# Interface mutations in a minibinder against 6-O-methylguanine-DNA methyltransferase

The target was 6-O-methylguanine-DNA methyltransferase from Debaryomycetaceae.

Target sequence: MKITDESKVFYHSVYALIGKIPYGKVTSYGHIAYLLNRPQNSRLVGSSLKHLKFIAESLNREANPEDIIEPESVPWWRVISSAGKISPRGNSDNESRQARFLREEGVEVSNAYRIDLEKYGWFPDEVDF

Starting minibinder: SEYARQVRQVIKLLRYLYRRFRRELSGAQADEFEDLFDRARAAARRGTEESRDEIAQLKQQLREAFKRYLGIDIKEYVREHTQ

Folding the sequences together gives this model.
Amino acid sequence: MKITDESKVFYHSVYALIGKIPYGKVTSYGHIAYLLNRPQNSRLVGSSLKHLKFIAESLNREANPEDIIEPESVPWWRVISSAGKISPRGNSDNESRQARFLREEGVEVSNAYRIDLEKYGWFPDEVDF
Amino acid sequence: SEYARQVRQVIKLLRYLYRRFRRELSGAQADEFEDLFDRARAAARRGTEESRDEIAQLKQQLREAFKRYLGIDIKEYVREHTQ
Repeated sequence: MKITDESKVFYHSVYALIGKIPYGKVTSYGHIAYLLNRPQNSRLVGSSLKHLKFIAESLNREANPEDIIEPESVPWWRVISSAGKISPRGNSDNESRQARFLREEGVEVSNAYRIDLEKYGWFPDEVDF
Repeated sequence: SEYARQVRQVIKLLRYLYRRFRRELSGAQADEFEDLFDRARAAARRGTEESRDEIAQLKQQLREAFKRYLGIDIKEYVREHTQ
């Protein structure tokens, strides 16, 4: 995946926006894309989280030490599908890890990896940075 | 800790944008940005209740500097320049 200057704005914005998801709440890939005025880019939001470590390393090459993006500081587990389901990320270990992180925050996650979006969803119309 | 995490990610976005546009700033304008970023970093390291308010205030001052010196509204820029 090629990281251009325009893509760097997108990735920084995605990670900043994900940081605004409240503890114990979830949102969808599509809603993140909507908030960035790019509703067609939900797959790219998903890709930014799937490749979080790699993308952060690429962004960090140009960053001062105090500006390093630490992948563990981005609450990626709070982003799920619009159907209220934990999305596959290559293997079942990642799905169970996401479910565990959410359950630790008090979010009810079923054995089928489903979450009640009426109870736990966070879907604001807009967000200030 | 949640607030600190949120603020740090936003500050990283702003610093990236500052670096991208640094050549369009006068020396005095760049010095103002650097001072604001340094103060935000120092406040984040202190981690007190007062530092949370100070960081929020500094973030707003950074946003105002982007608007005043570069004509950039951060919210609009992000929405216009993400693919």

All structures and effects described here were predicted computationally, and none was confirmed by experiment.

## The helical contacts and the binder's tail

The first mutant combined K59Y in helix 3 with Q83S at the binder's C-terminus, and computed binding stayed level with the starting baseline. K59 had lain against target F129, close to the like charge of target K20. Tyrosine removed that charge, kept the packing and hydrogen-bonded to the F129 backbone. Serine, however, gave up the backbone hydrogen bond from Q83 to target N41 and only grazed target E6 and R38. The two effects may have cancelled, and neither mutation was kept.

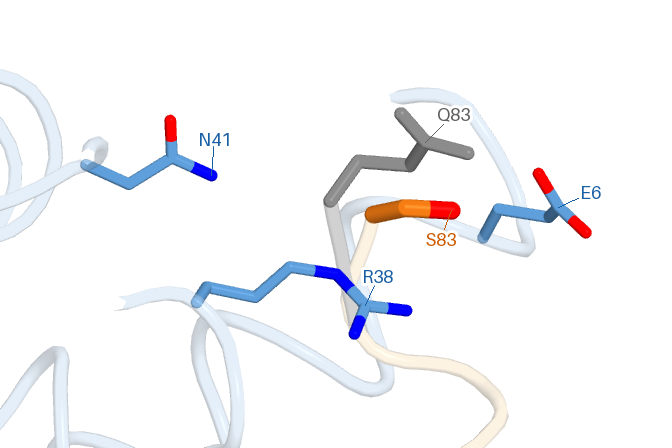
Q83S beside target E6, R38 and N41, with the old side chain gray, the new one orange and the target residues blue. Dashes in these pictures mark polar contacts in a single prediction; a bond that most other predictions lack is treated as absent in the text.

R5M and L17A in helix 1, together with R63K in helix 3, gave a predicted loss. In the baseline, R5 rested on target S73 and hydrogen-bonded to its backbone, R63 bonded to the backbone of target F129, and L17 brushed target V9. The mutant could not be placed reliably on the target, so the loss of the arginine hydrogen bonds was only a possible cause.

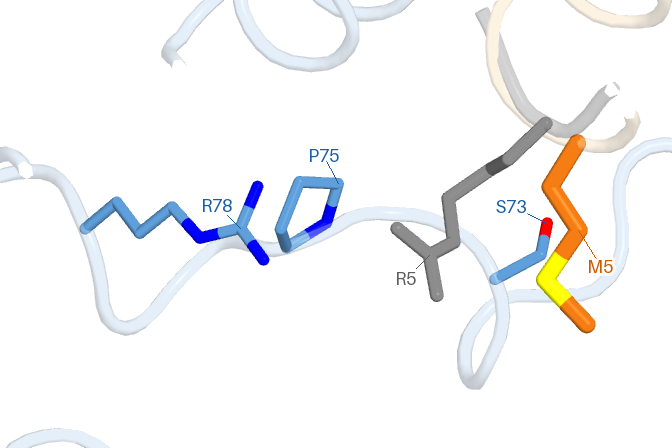
R5M with target S73, P75 and R78.

Computed binding went down sharply with E2R and L13Y, both in helix 1. No dependable complex emerged, but the old contacts suggested two explanations. E2 had formed a salt bridge with target R78, which an arginine would tend to repel. L13 had nestled against target H12 and F129, where a larger ring bearing a hydroxyl might not fit.

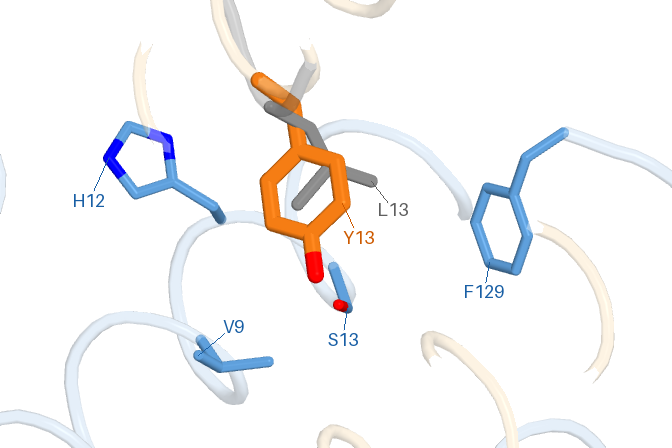
L13Y overlaid on the baseline pose, with target V9, H12, S13 and F129.

Pairing E2D with R79M in helix 4 left predicted affinity essentially unchanged. The shorter aspartate preserved the salt bridge to target R78 but no longer lay against target Y23. Methionine exchanged the arginine's hydrogen bonds to target L35 and N37 for packing along L35, L36 and N37, while its backbone still bonded to target R38. This patch appeared to accept nonpolar contact in place of polar bonds. The baseline was retained.

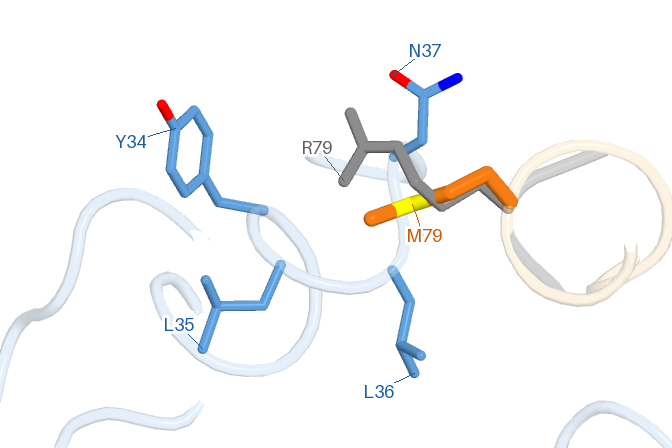
R79M alongside target Y34, L35, L36 and N37.

K12S in helix 1 and T82I in the tail produced neither a predicted gain nor a loss, and were not carried forward. K12 had stretched across target D67, I68 and I69, bonding to the I68 backbone; serine touched I69 and bonded to the D67 backbone instead. Isoleucine, lacking a hydroxyl, lost the threonine's hydrogen bond to target L36 but added packing against target L36 and R38. Each site seemed to trade one contact for another.

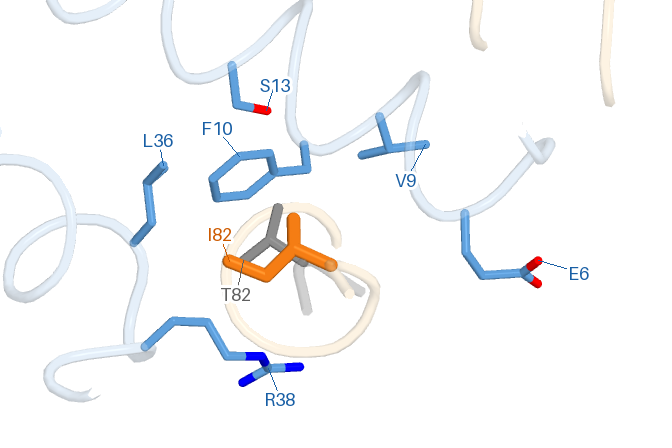
T82I among target V9, F10, L36 and R38.

The combination of L13I, K75E and T82I was expected to reduce affinity greatly, and its binding geometry was uncertain. Because T82I had been tolerated alongside K12S, suspicion fell on the other mutations. K75E put a negative charge where helix 4 had formed a salt bridge with target E126. L13I moved the side-chain branch closer to the backbone, which could have spoiled the fit against target H12 and F129.

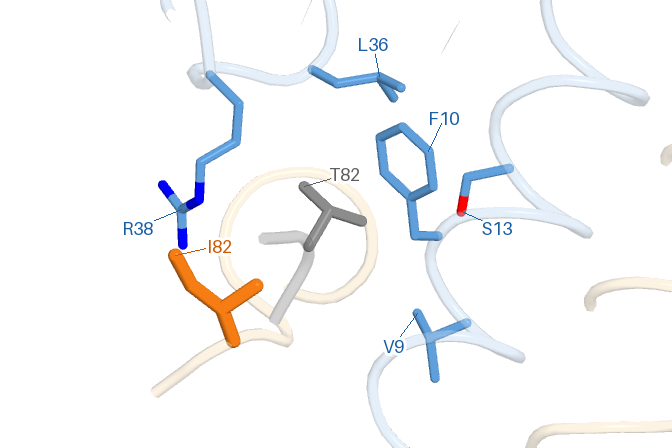
T82I overlaid on the baseline pose, with target V9, F10, L36 and R38.

L13E with R79V also brought a large predicted loss, with no trustworthy arrangement of the two chains. Glutamate would place a charge where leucine had covered target H12 and F129, and stripping water from a carboxylate is costly. Valine could neither reproduce the side-chain hydrogen bonds of R79 to target L35 and N37 nor reach as far as the tolerated methionine. Either mutation could have been responsible.

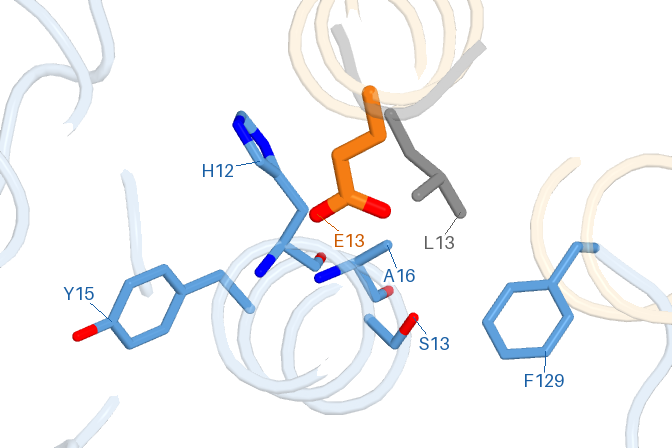
L13E overlaid on the baseline pose, near target H12, Y15, A16 and F129.

With A44V in helix 2 and T82S in the tail, computed binding went up substantially, and this mutant became the baseline. The local contacts did not explain the gain. Position 44 had no persistent target contact before or after, and serine kept the backbone hydrogen bond to target R38 while losing the threonine's contacts with target V9, F10 and L36. Elsewhere, binder Q9 gained packing against target Y15, binder R19 a hydrogen bond to the target E62 backbone, and binder R41 a salt bridge to target D67. Binder E2 lost its bridge to target R78. The binder may have settled differently, although neither mutation could be credited alone.

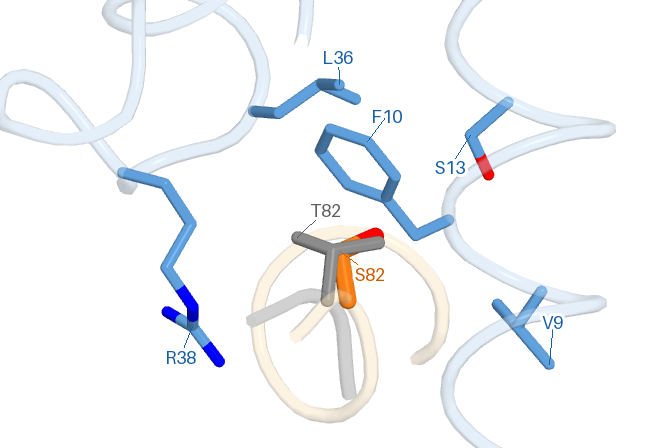
T82S with target V9, F10, L36 and R38.

## Helices 1 and 4 around target H12, K20 and F129

On this baseline, the helix 1 mutations Q6L and R15K were expected to reduce affinity. Leucine lay against target K20 much as glutamine had. Lysine maintained the salt bridge to target D67 but lost the packing that arginine had provided there. The broad guanidinium group may have suited that site better, though a cost from leucine could not be excluded.

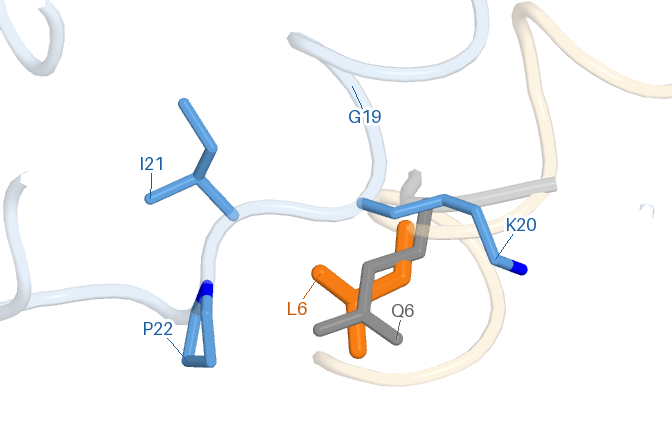
Q6L beside target G19, K20, I21 and P22.

A large predicted loss followed from E2K and V78W, and the binder's position was left unresolved. E2 had hydrogen-bonded to the backbone of target Y23, an interaction that lysine, which cannot accept hydrogen bonds when charged, might not preserve. In helix 4, V78 had sat against target F129, and the much bulkier tryptophan may have crowded the surfaces apart.

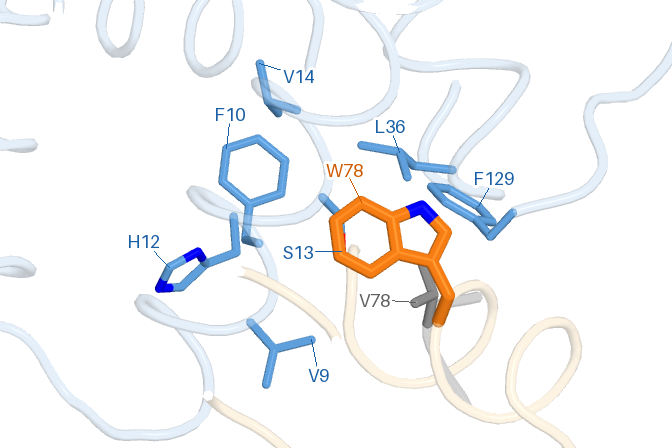
V78W overlaid on the baseline pose, with target V9, H12, S13, L36 and F129.

L13Q and Y16H, one turn apart in helix 1, sent computed binding steeply down. In the baseline, L13 contacted target H12, A16 and F129, while Y16 lay over target K8 and H12. The mutant gave no reliable complex to inspect. A polar amide and a smaller ring plausibly weakened the nonpolar cover that these neighbours had formed around target H12.

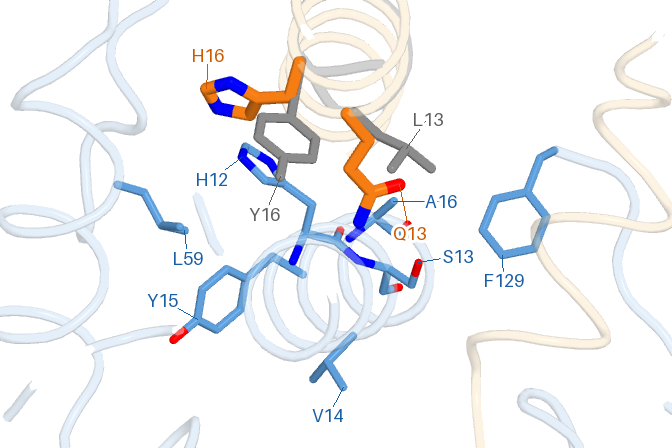
L13Q and Y16H overlaid on the baseline pose, near target H12, A16 and F129.

The mutant carrying E2Q, Y16R and I74L was likewise expected to reduce affinity greatly, and its contacts could not be assigned with confidence. Arginine replaced an aromatic ring with a positive charge beside target K8, making repulsion a reasonable suspect. However, E2Q also neutralized the residue bonded to target Y23, and I74L reshaped one that lightly touched target F129.

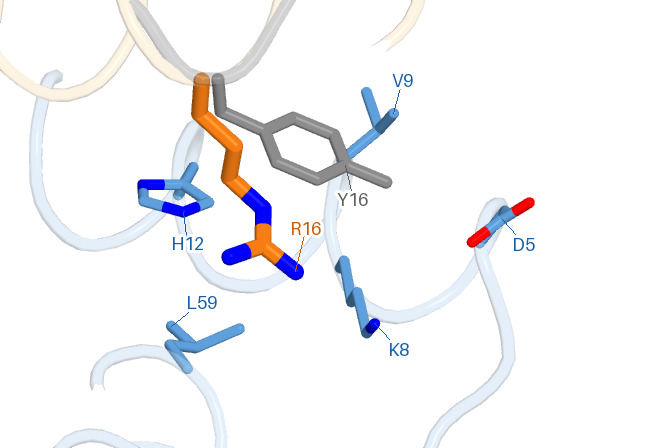
Y16R overlaid on the baseline pose, with target D5, K8, V9 and H12.

Computed binding held steady with Q6F and R79F, which were not adopted. Whereas Q6 had touched only target K20, phenylalanine also reached target A16, V127, D128 and F129. F79 leaned on target L36 and N37 but made none of the arginine's hydrogen bonds, and binder Q9 lost its contacts with target Y15 and S73. The wider nonpolar contact at position 6 may have been offset by these losses.

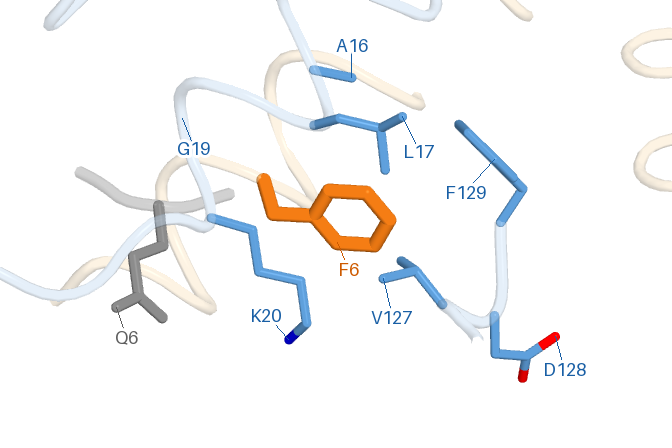
Q6F among target A16, K20, V127, D128 and F129.

## The target's acidic loop and C-terminus

Combining L13I with R41E in helix 2 led to a large predicted loss and no well-defined complex. R41 had formed salt bridges with target E66 and D67, so glutamate would face an acidic loop with a charge of the same sign. Isoleucine may again have disturbed the packing at target H12, A16 and F129. Here, as before, L13I came with a charge reversal, leaving its own cost unknown.

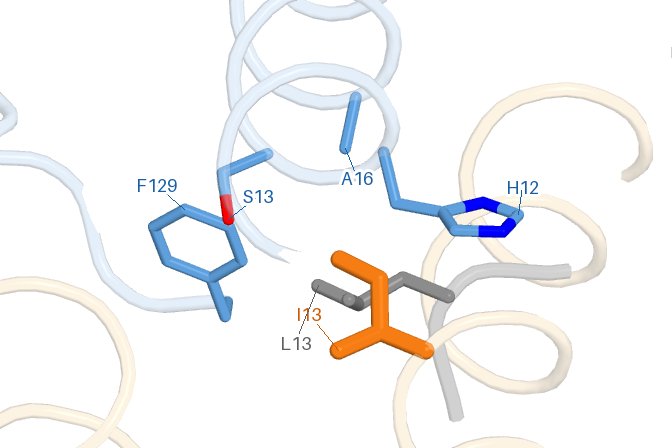
L13I with target H12, S13, A16 and F129.

Computed binding fell markedly for K59I and R63I in helix 3 with H81K in helix 4. R63 had held the target's C-terminus through a salt bridge to D128, plus packing and a hydrogen bond at F129; isoleucine could supply neither polar interaction. K59 had also touched target F129, and H81 had rested on target E6. With no credible placement of the mutant, the loss of R63 was a plausible but unproven cause.

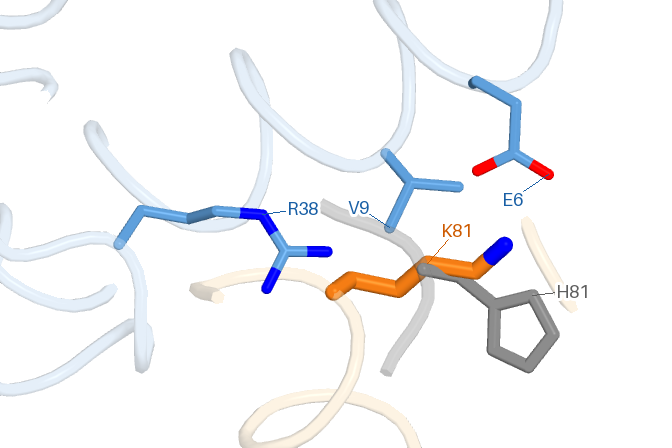
H81K overlaid on the baseline pose, beside target E6, V9 and R38.

K12P in helix 1, A30R in helix 2 and K59L in helix 3 were together expected to enhance affinity greatly, and all were kept. Proline retained contact with target I69 but gave up the lysine's contacts with target D67 and I68. Neither R30 nor L59 consistently touched the target. Binder I74 gained packing against target F129, and binder K75 replaced R63 as the salt-bridge partner of target D128. K59L removed a like charge near target K20, but so had K59Y and K59I in mutants that did not improve. Proline, which tends to bend helices, may have adjusted helix 1, but the contacts left the gain largely unexplained.

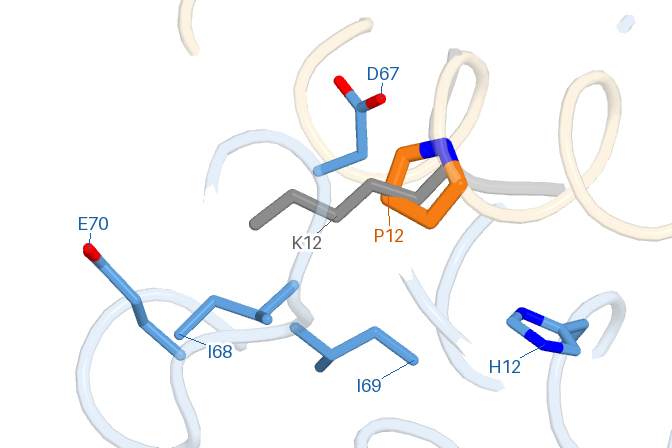
K12P beside target H12, D67, I68, I69 and E70.

## The interface as a whole

This last mutant was the best design overall, with a large predicted gain over the start and a confidently modelled interface. It carried K12P, A30R, A44V, K59L and T82S.

Final sequence: SEYARQVRQVIPLLRYLYRRFRRELSGAQRDEFEDLFDRARAAVRRGTEESRDEIAQLLQQLREAFKRYLGIDIKEYVREHSQ

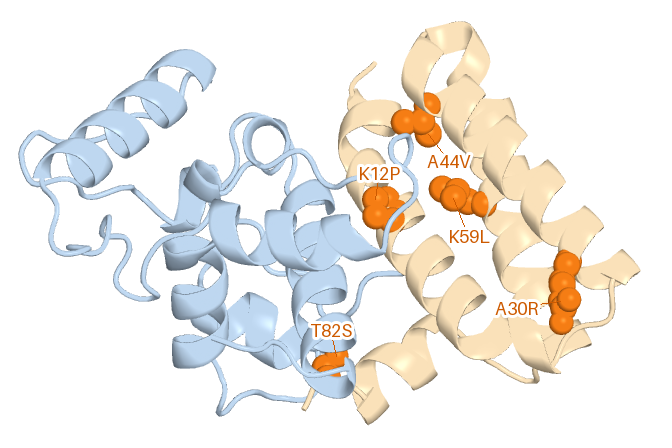
The final complex, with the target pale blue, the binder pale orange and the side chains that differ from the start as orange spheres.

The predictions favored a nonpolar centre: binder L13 against target H12 and F129, aromatic Y16 over target K8 and H12, and the aliphatic binder residues V10, I74 and V78 around target F129. At the edges they favored positive side chains, with binder R15 and R41 facing target D67 and E66, binder K75 facing target E126 and D128, and binder R63 bonding to the target F129 backbone. Binder position 2 tolerated either acidic residue, and position 79 accepted arginine, methionine or phenylalanine. The predicted gains came from V44 with S82 and from P12 with R30 and L59, sets best kept together because no member was tested alone.

With the same caution, the predictions argued against replacing binder L13 or Y16, putting a bulky ring at position 78, removing R63 or the acid at position 2, and placing negative charges at positions 41 or 75, opposite the target's acidic loops.